# A nanobody against a Funneliformis phosphatidylglycerol/phosphatidylinositol transfer protein

Target sequence: MGTVYTYGSIIPPTKLQVTFSPEVPVAGQMDEVTISGKFTKDITENTELVVAFIDSNGAALADPTKLPACTGSGCSIKAGEQYTQTVEIQAPDSIPHSTDIFIVMGNSKTDVIGCAYVKL

Starting nanobody, numbered sequentially like the target: EVQLVESGGGLVQAGGSLRLSCAASGSLYIIILMGWYRQAPGKQRVVVASITSGGSTKYSNSVKGRFTISRDNAKNTVYLQMNSLKPEDTAVYYCWLKLFLEDKYWGQGTQVTVSS

All structures and binding effects described here were predicted by computation, not measured in a laboratory.

## CDR1 and CDR2 near target Y7 and Y117

The first mutant carried I30V in the binder's CDR1, where the isoleucine lay against target Y7, F102, V104 and C115. The mutation was predicted to be neutral, and the starting design remained the parent. Valine kept only F102 and V104, which suggested that these were the more important partners.

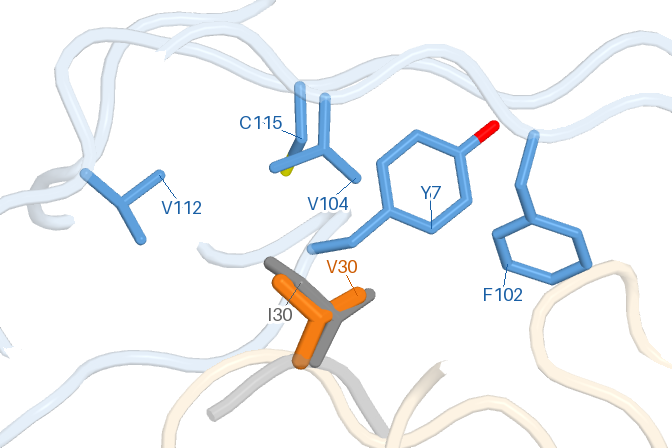
I30V beside target Y7, F102, V104 and C115, with the old side chain in gray, the new one in orange and target residues in blue. Each close-up shows one of several predicted models, with close polar atoms joined by dashes; only those that persist from model to model count as bonds in the text.

G54R replaced a CDR2 glycine whose backbone hydrogen-bonded to target Y117. This mutant ranked level with the parent. Arginine rested against target Y117 and K119, and repulsion from the lysine may have offset the added contact.

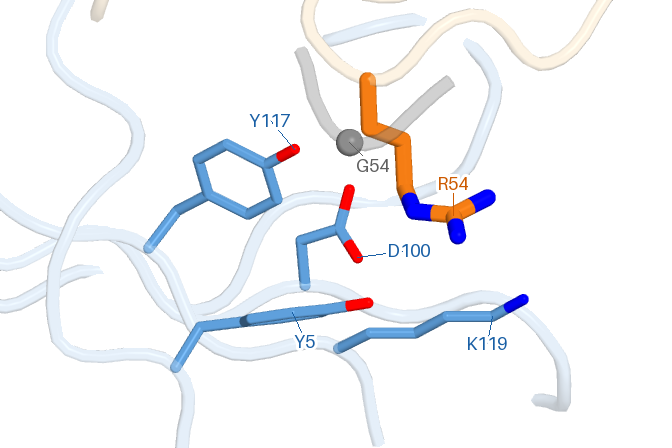
G54R with target D100, Y117 and K119.

G54P put proline in place of the same hydrogen-bonding glycine. Again no gain or loss was predicted. The ring leaned on target Y117 without the hydrogen bond, so that bond appeared replaceable.

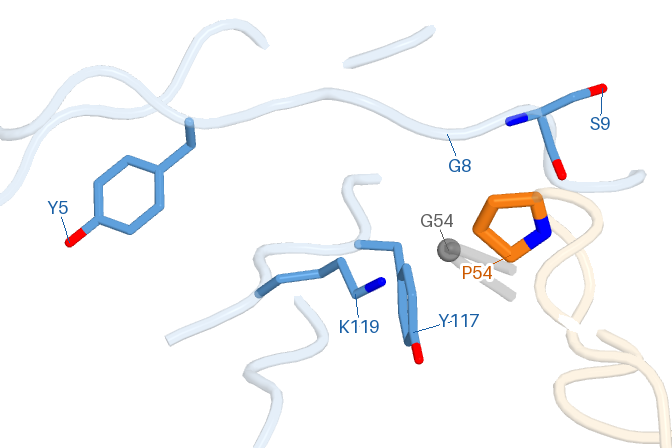
G54P with target Y5, Y117 and K119.

L28T altered a CDR1 leucine that only grazed target G8 and S9. It was predicted to be neutral and was not kept. Threonine met target T6 as the pose shifted: binder A24 and Y29 engaged target Y7, while binder S53 lost its packing there and binder K98 lost its hydrogen bond to target G58. These changes may have cancelled out.

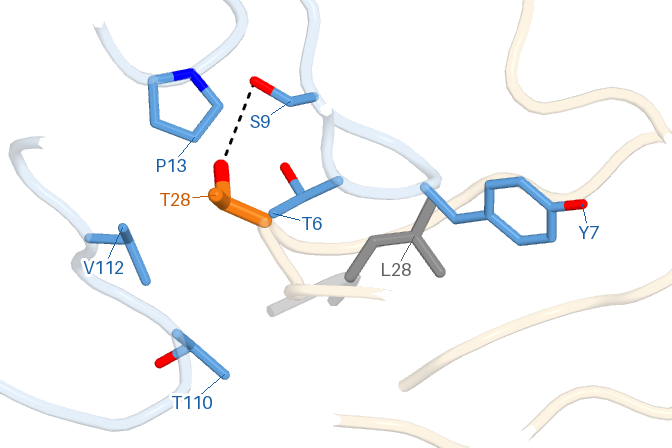
L28T with target T6, Y7 and S9, the old binder overlaid on the new pose.

## The target's hydrophobic strands and their rim

I31S and F100W were made together. In CDR1, I31 had brushed target Y7, while F100 in CDR3 sat on target V50, A52, F102 and V104. The pair was predicted to impair binding. The mutant could not be placed reliably on the target. Tryptophan may have been too bulky, but the serine's effect could not be separated.

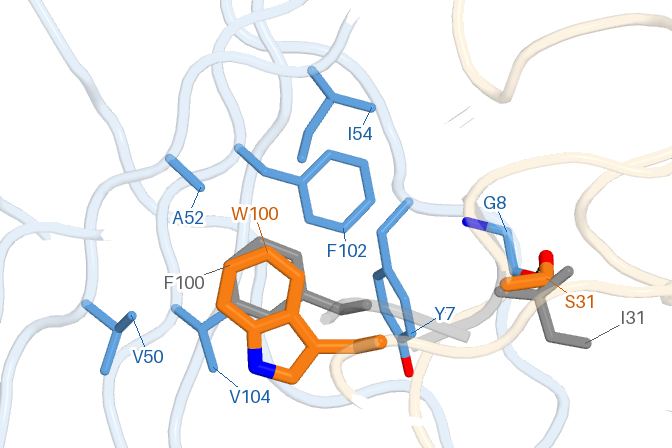
F100W and I31S with target Y7, V50, A52, F102 and V104.

S53A and S56T both changed CDR2. Binder S53 had touched target Y7 and Y117, with a backbone hydrogen bond to Y7, and binder S56 had hydrogen-bonded to target K119. The mutant ranked higher and became the parent. Alanine settled against target Y5 and F102, whereas threonine only skimmed target S98 and K119. A nonpolar side chain plausibly suited those aromatic rings, although neither mutation was tested alone.

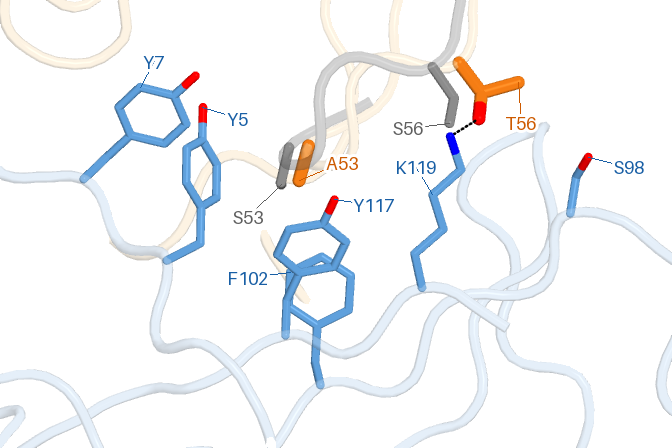
S53A and S56T with target Y5, Y7, S98, F102, Y117 and K119.

I30V was tried again on this parent, where the isoleucine contacted target F102, V104 and C115. The ranking was essentially unchanged, and isoleucine stayed. Valine reached the same residues, so the extra carbon seemed dispensable.

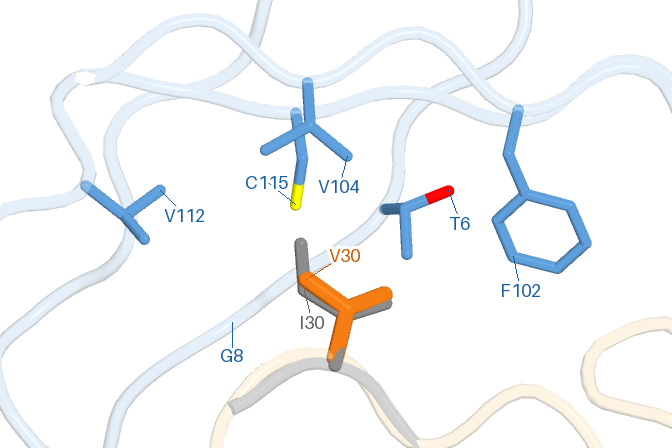
I30V with target F102, V104 and C115.

F100V and L101V shortened neighboring CDR3 side chains. F100 had covered target V50, A52, I54, F102 and V104, and L101 had rested on target P64. The result was a large predicted loss, with no dependable binding geometry. The valines probably could not span this nonpolar surface, though the share of each was unknown.

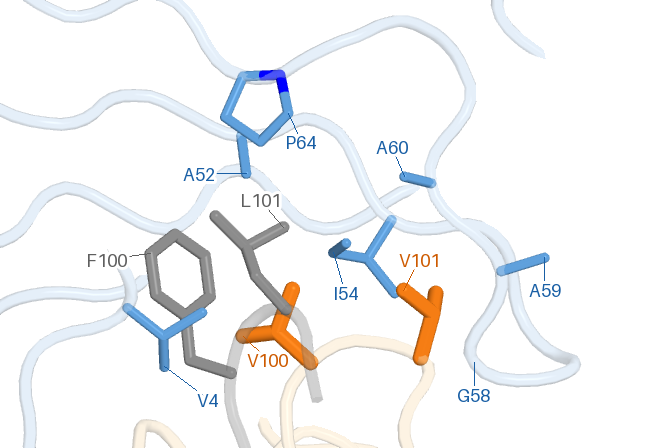
F100V and L101V with target A52, I54, A60 and P64.

I30E introduced a charge where binder I30 met target F102, V104 and C115. It was predicted to be strongly deleterious. Glutamate still touched F102 and C115 but lost V104, and the salt bridge from binder E102 to target K109 disappeared. Because valine had been tolerated, the likely cost was stripping water from a carboxylate in nonpolar surroundings.

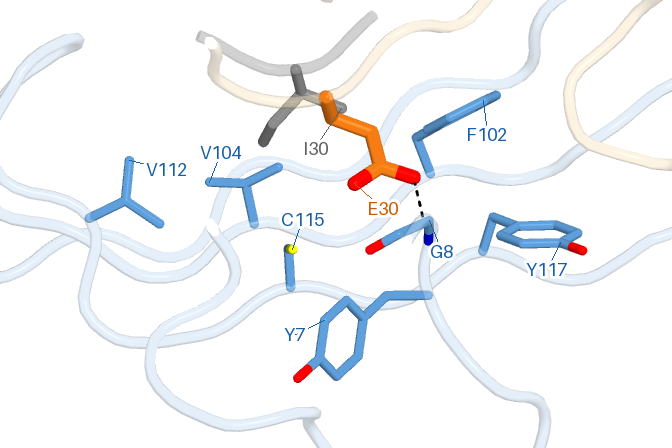
I30E with target F102, V104, V112 and C115.

A53I enlarged the CDR2 alanine that lay against target Y5 and F102. The mutant ranked about the same, so alanine was retained. Isoleucine contacted target Y7, F102 and Y117, suggesting room for a larger group but little reward for it.

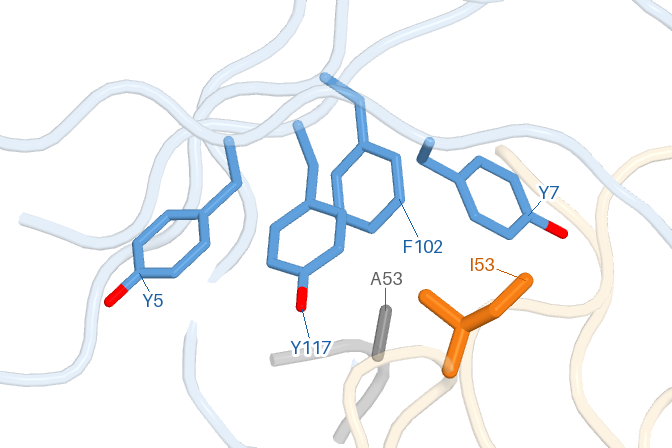
A53I with target Y5, Y7, F102 and Y117.

G54A added a methyl group to the binder glycine that hydrogen-bonded to target Y117. This was predicted to be neutral and was not adopted. Alanine touched target Y117 and K119, and binder A53 picked up target Y7. As with arginine and proline, new packing may simply have compensated for the hydrogen bond.

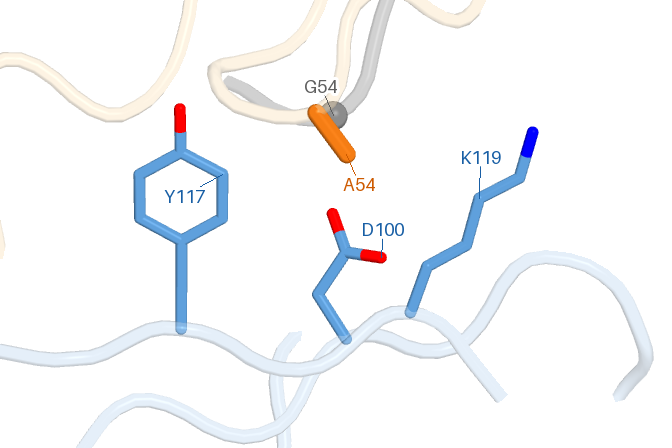
G54A with target D100, Y117 and K119.

## Around target I54 and the neighboring loops

I32V trimmed a CDR1 residue that contacted target G58 and F102. The mutation was predicted to improve binding and was carried forward. Valine lay against target I54 and F102, while binder L33 took up the contact with G58. The shorter side chain may have let the loop sit more snugly.

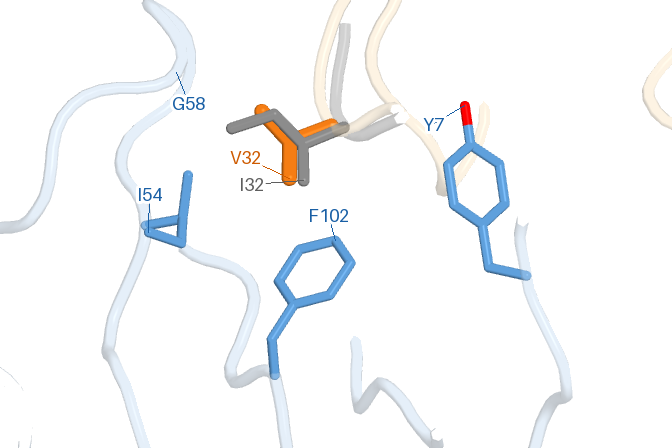
I32V with target I54, G58 and F102.

L101G removed the CDR3 side chain that rested on target P64. This mutant ranked lower. Glycine made no lasting contact, and binder F100 gained P64 but lost target F102 and V104. New contacts formed elsewhere, including a hydrogen bond from binder N73 to target Y117, evidently without compensating. Leucine probably helped hold F100 over the hydrophobic strands.

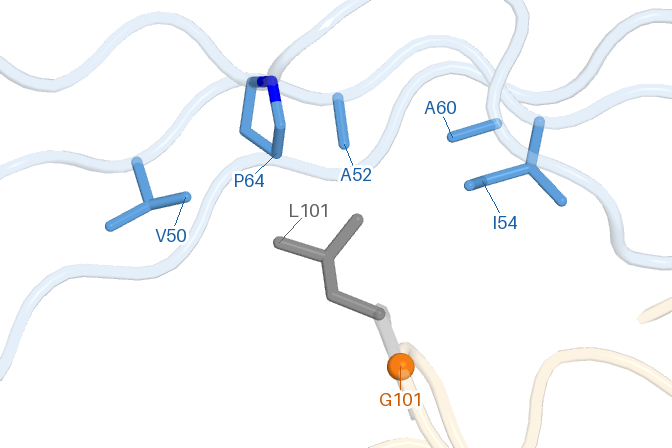
L101G with target V50, A52, I54 and P64.

G54W and K58P were combined in CDR2. In this parent, the G54 backbone hydrogen-bonded to target K119, and K58 to target S56 and N57. The outcome was a predicted loss. Tryptophan reached target T3 and Y117, proline had no persistent partner, and binder V32, T52 and E102 lost their packing against target I54, S56 and K109, respectively. Given the earlier tolerance at position 54, proline was the likelier cause, but tryptophan's bulk could not be ruled out.

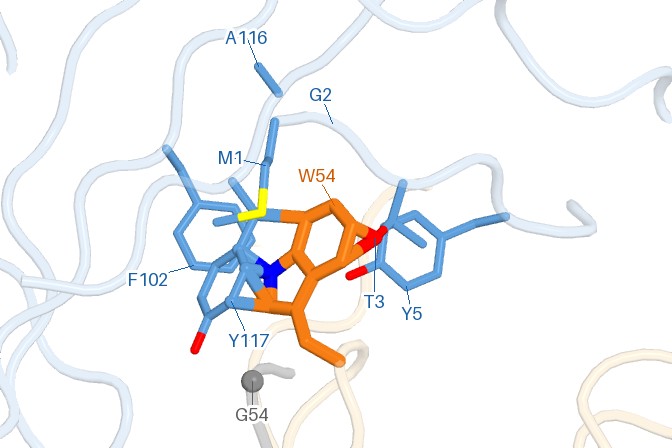
G54W with target T3, Y5 and Y117.

V32T exchanged a methyl for a hydroxyl on the binder valine that touched target I54 and F102. It was predicted to be deleterious. Threonine kept only F102, and binder L33 lost target G58. Since valine and threonine are nearly the same shape, polarity was the probable problem.

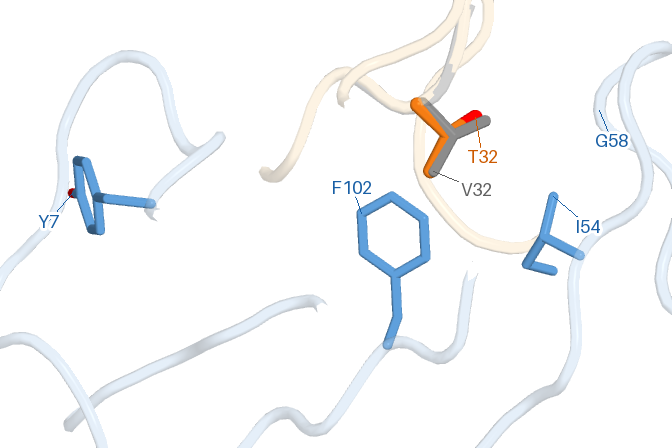
V32T with target I54, G58 and F102.

E102G removed a CDR3 glutamate that lay against target K109 and formed a salt bridge with it. The mutation was predicted to be beneficial, and this mutant became the parent. Glycine made no stable target contact, while framework N73 gained a hydrogen bond to target Y117. The contacts did not clearly explain the gain. Exposed salt bridges often contribute little, and glycine may have relaxed the loop.

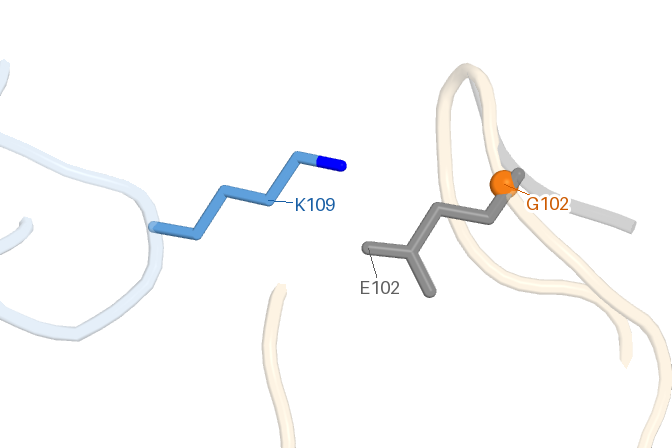
E102G with target K109.

## The interface as a whole

The best design overall carried I32V, S53A, S56T and E102G. It ranked far higher than the starting nanobody, although its predicted interface was only moderately confident.

Its sequence: EVQLVESGGGLVQAGGSLRLSCAASGSLYIIVLMGWYRQAPGKQRVVVASITAGGTTKYSNSVKGRFTISRDNAKNTVYLQMNSLKPEDTAVYYCWLKLFLGDKYWGQGTQVTVSS

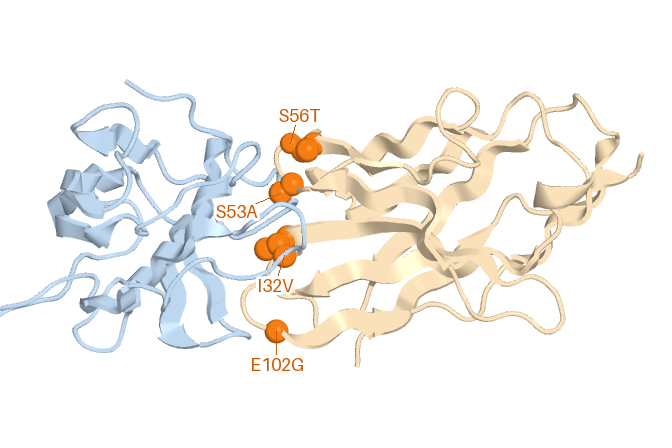
The final complex, with the target in pale blue, the binder in pale orange and side chains that differ from the start as orange spheres.

The predictions favored nonpolar coverage of the target strands bearing V50, A52, I54, F102, V104 and C115. Binder positions 30, 32 and 100 supplied it, and all met target F102. Position 30 accepted isoleucine or valine, while position 32 preferred valine to either isoleucine or threonine. Phenylalanine remained the best-supported choice at 100, though its replacements were tested only in pairs, and leucine at 101 was worth keeping against target P64.

The rim was more permissive. Alanine at binder 53 and threonine at 56 were favored together, with isoleucine an equal alternative at 53. Position 54 tolerated glycine, alanine, proline or arginine. Glycine was preferred at 102, so the salt bridge to target K109 appeared unnecessary. Keeping binder K58, which hydrogen-bonded to target S56 and N57, looked prudent, although its role was never isolated.

The changes the predictions argued against were a carboxylate at binder 30, a hydroxyl at 32, removal of the side chain at 101 and, less certainly, resizing F100 or placing proline at 58.